Designing a minibinder against a CHY-type domain-containing protein

The target is a CHY-type domain-containing protein from Saccharomycetales.

Target sequence: MPLVLGPVVDNETRCVHYHSSLDVIAIKFKCCGRFYPCYKCHEECETHPVEKWPKAELATAQIILCGCCKSLLTFLEYSGHGDRCMSCGANFNPGCSNHYDIYFDVEKKKERITDEI

Starting binder sequence: NEQQLRYFQRNQKRVVKRLLKQAKSKKELRRVLKKVKKWEKSRIKIFKKQNGNDKSIIRRIKRFFRKLLRLIKKKLQ

Predicted complex (target, then binder):
């Protein structure tokens, strides 16, 4: 299990910025190879800017840590399974898709007004 | 629970030690001090929101952060 950095608040990768019951992932950052619960945690702990994962790597790089079962997922495995962990069935926060363009080279989505993340 | 508190303490000690290693100046050390103070306030606020006002556990969280803050302040001298 990789070490999750940043101001975490529990052992399921929730942090001071995002700590709902559904905030159970950490992300490996391309720029440094370190896992943080969110981009704000990375910003608080690192001095370099976020580097997005290139589109070509989204099917193969193990980028997403499920905080519930500690499995590593690719972006396609993470995003392609109905907001649930394919390994353990834990529910993920669907509002995380509003921030994908911070971490991943994907097309920007219109922000959903009903998602408050 | 006791396992989550111990994980939190071990993890946060490692995070703060990394920040101290990266700091090259007293100005950067003061920024680390500010961050850790902010993290303490946030952690206690979140704990109270989720678990209520359990004074025993809040005291343990405050004591842990006090130890971290002393470590940072010692480097500022």
């Amino acid at each position: 299990m990789p070490l999750v950095l940043g101001p975490v608040v529990d052992n399921e990768t929730r942090c001071v910025h995002y700590h709902s019951s559904l905030d159970v992932i950490a992300i490996k950052f391309k720029c440094c190879g370190r896992f943080y619960p969110c981009y704000k945690c990375h910003e608080e702990c690192e001095t370099h800017p976020v580097e997005k994962w290139p589109k070509a790597e989204l099917a193969t790089a193990q980028i997403i840590l499920c905080g519930c079962c500690k499995s590593l997922l690719t972006f396609l495995e993470y995003s392609g399974h109905g907001d649930r962990c394919m390994s353990c069935g834990a529910n993920f926060n669907p509002g995380c898709s509003n921030h994908y363009d911070i971490y991943f080279d994907v097309e920007k989505k219109k922000e959903r007004i009903t998602d408050e993340i | 629970n006791e396992q989550q508190l111990r994980y939190f303490q071990r993890n946060q000690k490692r995070v703060v030690k990394r920040l101290l290693k990266q700091a090259k100046s007293k100005k950067e050390l003061r920024r680390v001090l500010k961050k850790v103070k902010k993290w303490e306030k946030s952690r206690i606020k979140i704990f109270k929101k989720q678990n209520g006002n359990d004074k025993s556990i809040i005291r343990r969280i405050k004591r842990f952060f006090r130890k971290l803050l002393r470590l940072i302040k010692k480097k500022l001298q």

All structures and binding outcomes described here are computed predictions, and none has been measured.

Trial 1 changes V to T at position 15, in the binder's first helix, and the variant is predicted to bind better. Valine rests against target L5 and G6. Threonine gives up L5 but stays on G6 and hydrogen bonds to its backbone, so a hydroxyl on a side chain of similar size probably suits this stretch of loop. Elsewhere, binder Q22 gains a hydrogen bond to the backbone of target C45, and binder R18 leaves target L5. The variant becomes the incumbent, the best design so far and the base for further mutations.

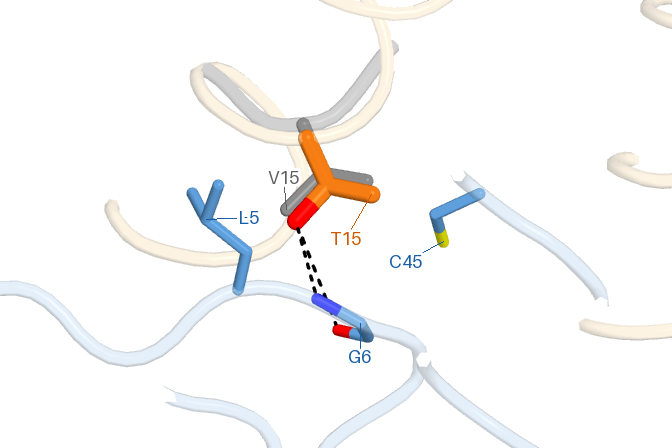
V to T at position 15, with the old side chain in gray, the new one in orange and target L5, G6 and C45 in blue. In every panel, a dashed line is a polar contact in that particular model; a bond that most other predictions lack is treated as absent in the text.

Trial 2 pairs Q to Y at position 22 with K to A at position 38, and predicted binding is reduced. Tyrosine trades the backbone hydrogen bond at target C45 for a bond to E46 and contact with T47. In the second helix, alanine removes a glancing contact with target E44. Several other contacts shift, some of them gains, and the loss cannot be assigned to either mutation. Neither is kept.

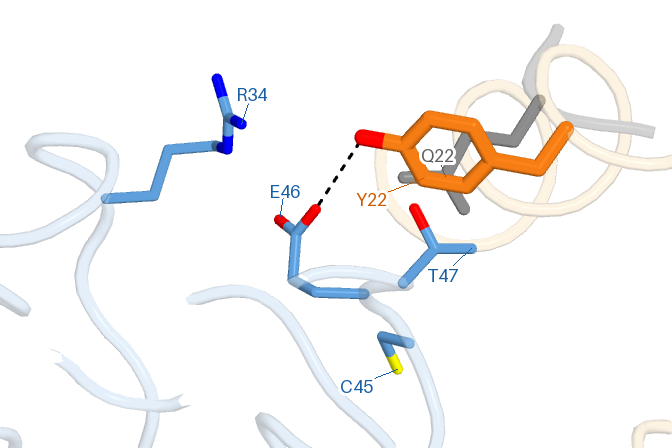
Q to Y at position 22, with target R34, C45, E46 and T47.

Trial 3 combines Q to L at position 4, N to R at position 11 and R to E at position 18. By the model, this design is far less likely to bind, and it is discarded. In the incumbent, these first-helix residues respectively hydrogen bond to target N11, hydrogen bond to the backbone of target V4 and form a salt bridge with target E46. Disturbing them together may be too much, but the variant cannot be placed reliably, so its contacts are unknown.

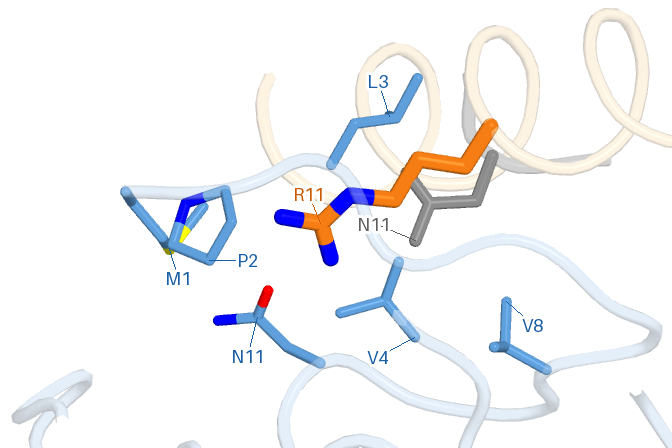
N to R at binder position 11, with target residues including L3, V4 and V8.

Trial 4 makes N to E at position 11 and L to P at position 19, and it comes out far behind in the prediction. Beforehand, binder N11 bonds to the backbone of target V4 and binder L19 lies against target C45. Afterwards the model finds no dependable arrangement. Proline lacks the amide hydrogen that a helix needs and is a plausible culprit, though the new charge could also contribute. The incumbent stays.

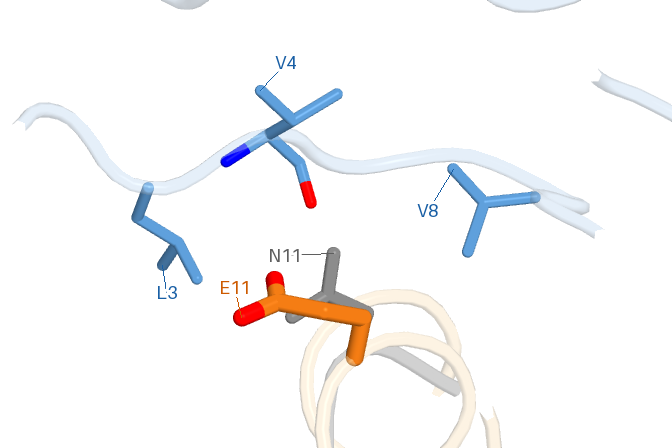
N to E at binder position 11, laid onto the earlier design's pose beside target L3, V4 and V8.

Trial 5 changes R to H at position 18, which is predicted to stabilize the complex. Arginine makes a salt bridge with target E46 but also brings its positive charge close to target R34. Histidine hydrogen bonds to E46 and fits against target L5, R34 and E46. The likely advantage is that a compact, mostly neutral ring keeps the polar partner while easing the repulsion. H18 is carried forward.

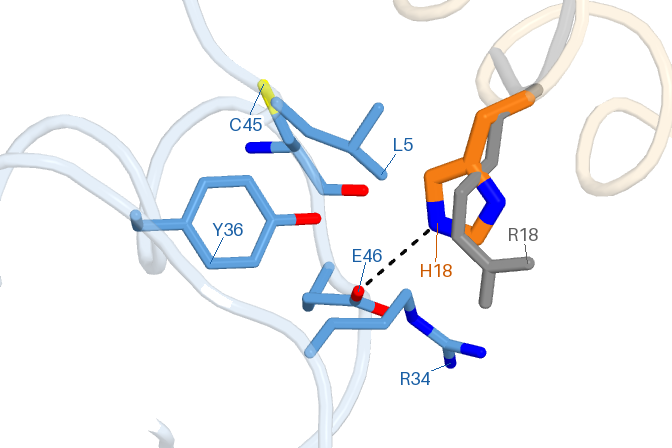
R to H at position 18, with target L5, R34, Y36, C45 and E46.

Trial 6 tests W to Y at position 39, in the second helix, and the variant is predicted to bind worse. Tryptophan spans target P7 and C45 and hydrogen bonds to E44. Tyrosine touches P7 and E44 but loses C45 and the hydrogen bond. Packing also lapses between binder Q12 and target P7, and between binder K35 and target E44. The smaller ring seems unable to cover this patch, and W39 remains.

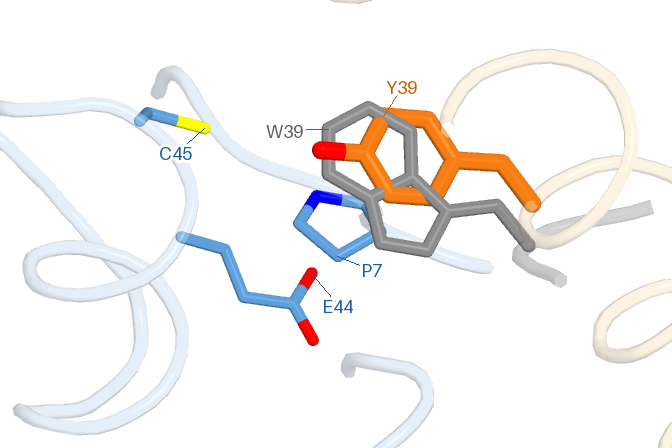
W to Y at position 39, with target P7, E44 and C45.

Trial 7 brings together F to M at position 8 and Q to I at position 12, both in the first helix. Predicted binding is improved. Methionine settles against target V8, which phenylalanine only grazes, and binder Y7 now reaches V8 too. Isoleucine keeps the contact with target P7 while giving up glutamine's hydrogen bond to the G6 backbone. A closer nonpolar fit along the loop may explain the gain, although the share of each mutation is unknown. Both enter the incumbent.

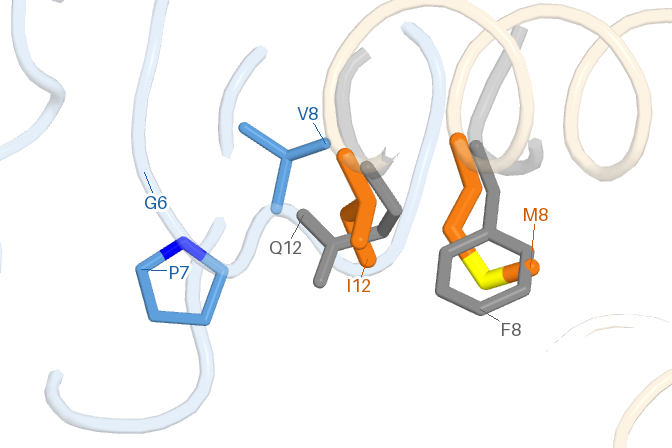
Q to I at position 12 and F to M at position 8, with target G6, P7 and V8.

Trial 8 changes Y to F at position 7, leaving predicted binding essentially unchanged. Either ring lies against target V8, D10 and N11, and phenylalanine also meets target M1. The ring appears to do the work, with little help from the hydroxyl. The incumbent keeps Y7.

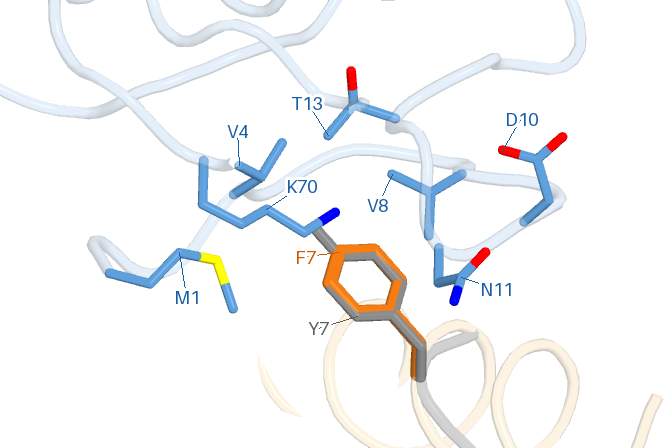
Y to F at position 7, with target residues including M1, V8, D10 and N11.

Trial 9 couples Q to E at position 4 with W to M at position 39, and the pair is predicted to destabilize the complex greatly. Binder Q4 sits against target D10 and N11, whereas glutamate hardly reaches N11, perhaps because D10 repels it. Methionine only skims target P7 and loses tryptophan's contacts with C45 and E44, while binder K35 stops packing against E44. Both helices lose contact, so either mutation could be costly. Both are dropped.

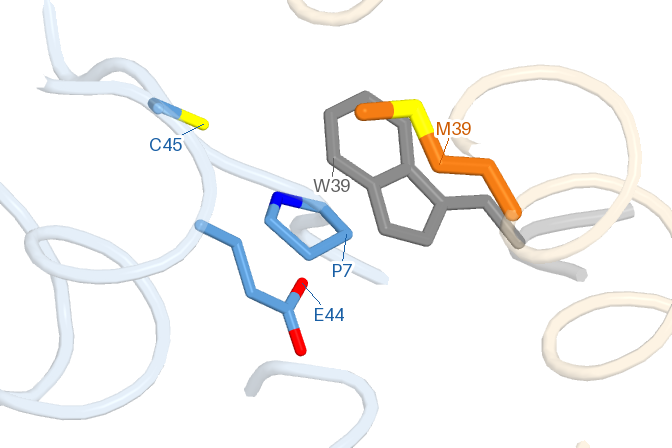
W to M at position 39, with target P7, E44 and C45.

Trial 10 introduces Q to D at position 4, R to E at position 14 and R to E at position 43. The design is predicted to bind far worse and is set aside. In the incumbent, binder Q4 meets target D10 and N11, binder R14 meets target L3, and binder R43 lies along target V9 and bonds to its backbone. The variant has no trustworthy placement to compare. So much added negative charge may suit a site containing D10, E44 and E46 poorly.

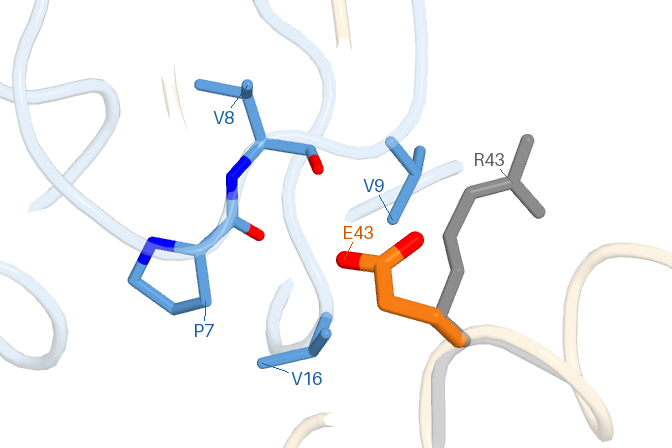
R to E at position 43, laid onto the earlier design's pose beside target P7, V8, V9 and V16.

Trial 11 changes Q to T at position 22 and comes out about level in the prediction. The shorter threonine loses the hydrogen bond to the backbone of target C45 and finds no lasting replacement. That bond evidently contributes little, but with nothing gained, Q22 stays.

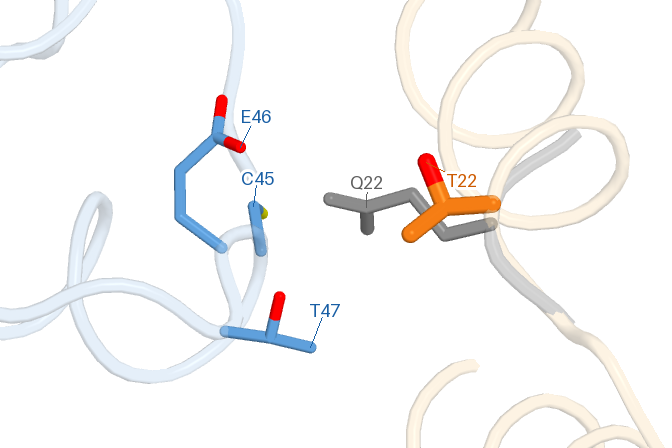
Q to T at position 22, with target C45, E46 and T47.

Trial 12 tests Q to S at position 3, near the start of the first helix, and the model finds binding about as likely as before. Both side chains merely brush target N11, as expected of a position on the fringe of the interface. The mutation is not kept.

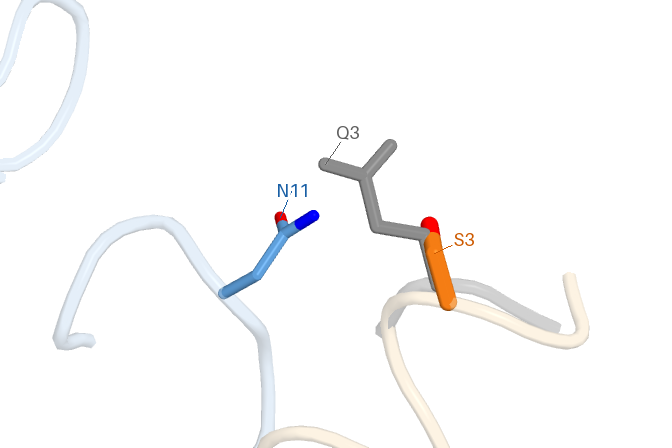
Q to S at position 3, with target N11.

Trial 13 combines R to E at position 14 with I to A at position 46, and it comes out behind in the prediction. Glutamate still lies against target L3, as arginine does. In the second helix, isoleucine covers target V16 and H19, but alanine reaches only H19. Lost nonpolar contact with V16 is a reasonable explanation, though the charge reversal is not tested separately. The incumbent holds.

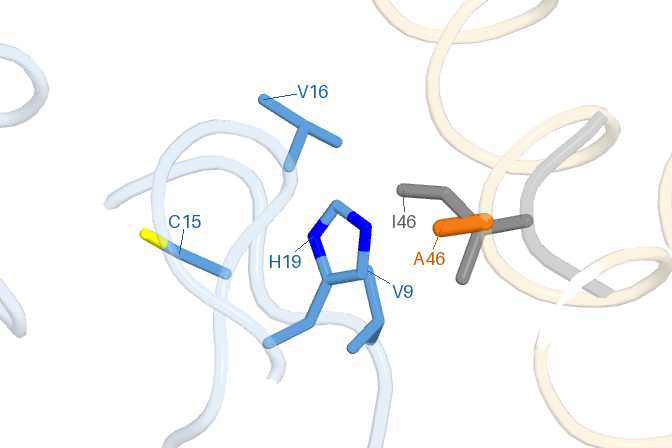
I to A at position 46, with target V9, C15, V16 and H19.

Trial 14 changes M to Q at position 8, with no appreciable effect on predicted binding. Glutamine keeps the contact with target V8 and adds V9, while binder Y7 slips off V8. A flexible side chain of this length apparently serves whether or not its tip is polar. M8 is retained.

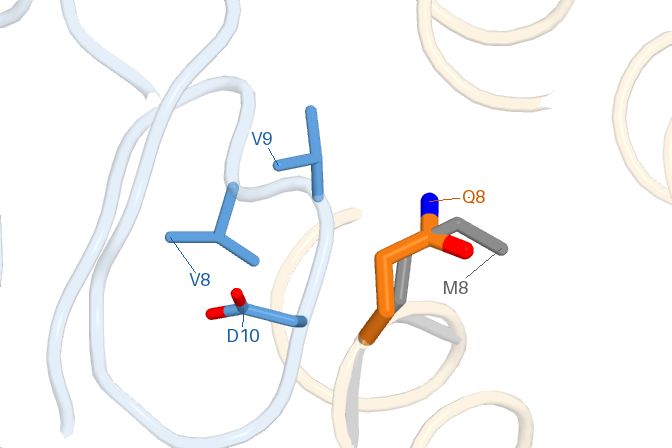
M to Q at position 8, with target V8, V9 and D10.

Trial 15 makes Q to V at position 3, I to T at position 12 and K to L at position 35. The variant is predicted to bind about as well as the incumbent. Valine makes fuller contact with target N11, while threonine loses target P7. Leucine stays against target E44 without lysine's hydrogen bond to its backbone, which binder R31 now supplies. Gains and losses may cancel, and none of the mutations is adopted.

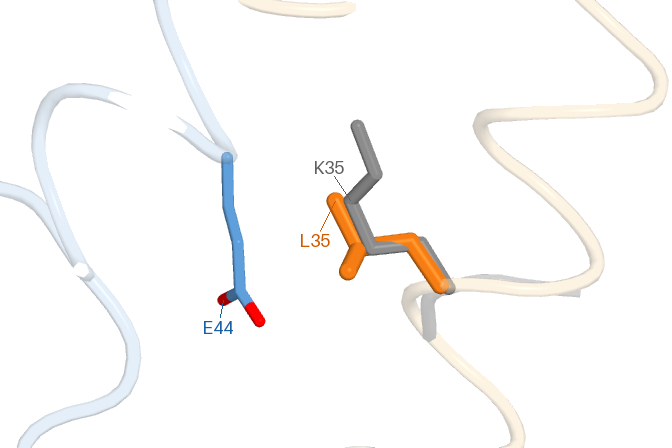
K to L at position 35, with target E44.

Trial 16 applies W to Y at position 39 to the present incumbent, which carries M8 and I12. By the model, the variant is less likely to bind. This time tyrosine preserves the hydrogen bond to target E44 along with the P7 contact, yet it again misses C45, and binder K35 again stops packing against E44. Read with trial 6, this suggests that tryptophan's breadth matters beyond its hydrogen bond. W39 stays.

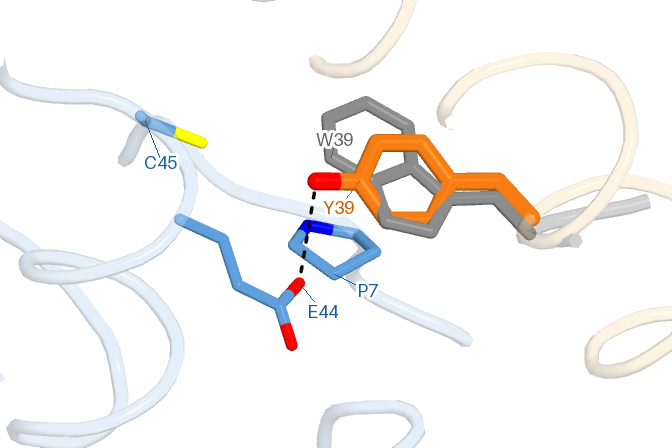
W to Y at position 39, beside target P7, E44 and C45.

Trial 17 combines R to I at position 14, Q to M at position 22 and W to Y at position 39. Predicted binding is sharply reduced. Isoleucine adds target L5 to the L3 contact, and methionine lies on target E46, leaving binder H18 to bond to the C45 backbone. Tyrosine once more loses target C45. The drop exceeds that for tyrosine alone, which implicates one or both of the other mutations, but the contacts do not show why. The incumbent is unchanged.

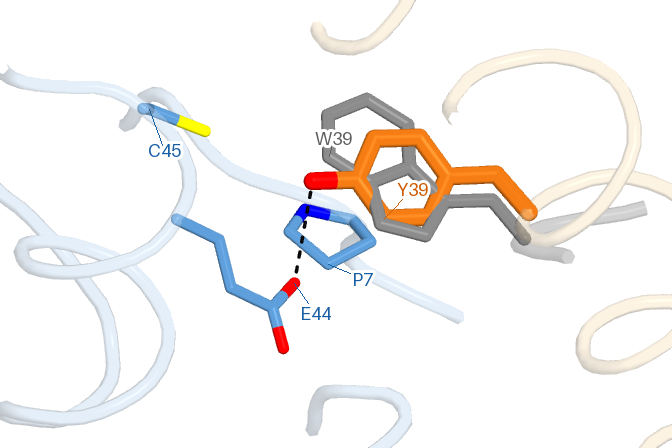
W to Y at position 39, shown with target P7, E44 and C45.

Trial 18 introduces N to Q at position 11, R to D at position 14 and R to H at position 43, and the prediction is roughly a tie. Glutamine loses the hydrogen bond to the backbone of target V4. Histidine loses the one to target V9 but stays against that residue, and aspartate still meets target L3. Nearby packing rearranges and may compensate. Neither arginine nor either bond seems indispensable, but the variant is not carried forward.

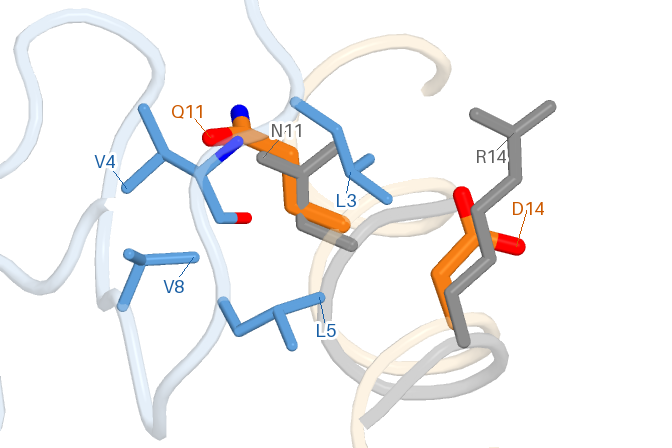
N to Q at binder position 11 and R to D at position 14, with target L3, V4, L5 and V8.

Trial 19 makes K to R at position 35, S to L at position 42 and F to L at position 47, all in the second helix. The design comes out ahead in the prediction. Arginine remains against target E44 and replaces lysine's backbone hydrogen bond with a salt bridge. At position 42, leucine meets target V16 as serine does, but offers it a larger nonpolar surface. Position 47 has no persistent contact with the target in either form. Charge pairing and hydrophobic matching are both plausible sources of the gain, though no mutation is isolated. All three are kept.

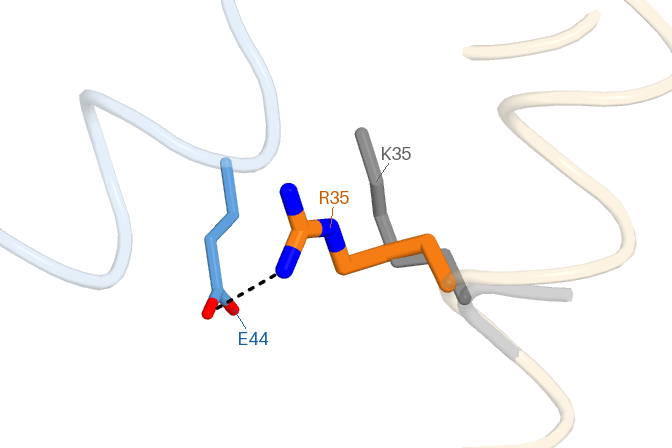
K to R at position 35, with target E44.

The design from trial 19 is the best overall and is predicted to bind far better than the start, with a confidently modelled interface. It carries the new residues M8, I12, T15, H18, R35, L42 and L47.

Final binder sequence: NEQQLRYMQRNIKRTVKHLLKQAKSKKELRRVLKRVKKWEKLRIKILKKQNGNDKSIIRRIKRFFRKLLRLIKKKLQ

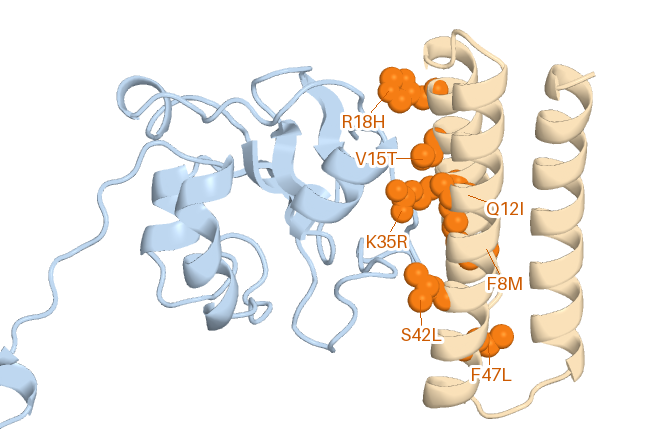
The whole final complex, with the target in pale blue, the binder in pale orange and side chains that differ from the start as orange spheres.

The predictions favor a binder whose two contacting helices cover the target's loop from L3 to N11, the patch from E44 to E46, and V16 and H19. Single mutations give the clearest guidance at three binder positions. Position 39 favors tryptophan, broad enough to bridge target P7 and C45 while bonding to E44. Position 15 favors a small side chain with a hydroxyl for the backbone of target G6. Position 18 favors histidine, which bonds to target E46 without setting a full positive charge beside R34.

The remaining preferences rest largely on grouped mutations and are less certain. They point to a flexible side chain at position 8 against target V8, isoleucine at 12 against P7, arginine at 35 opposite E44, and sizeable aliphatic residues at 42 and 46 around V16. Position 7 takes tyrosine or phenylalanine about equally, position 3 is permissive, and position 22 can give up its hydrogen bond at little predicted cost.

The predictions argue against shrinking W39 and, more tentatively, against trimming I46, placing proline in the first helix or adding several acidic residues at once. Binder Q4 is worth keeping until it is tested alone, since every variant that replaces it is predicted to bind far worse, always in the company of other mutations.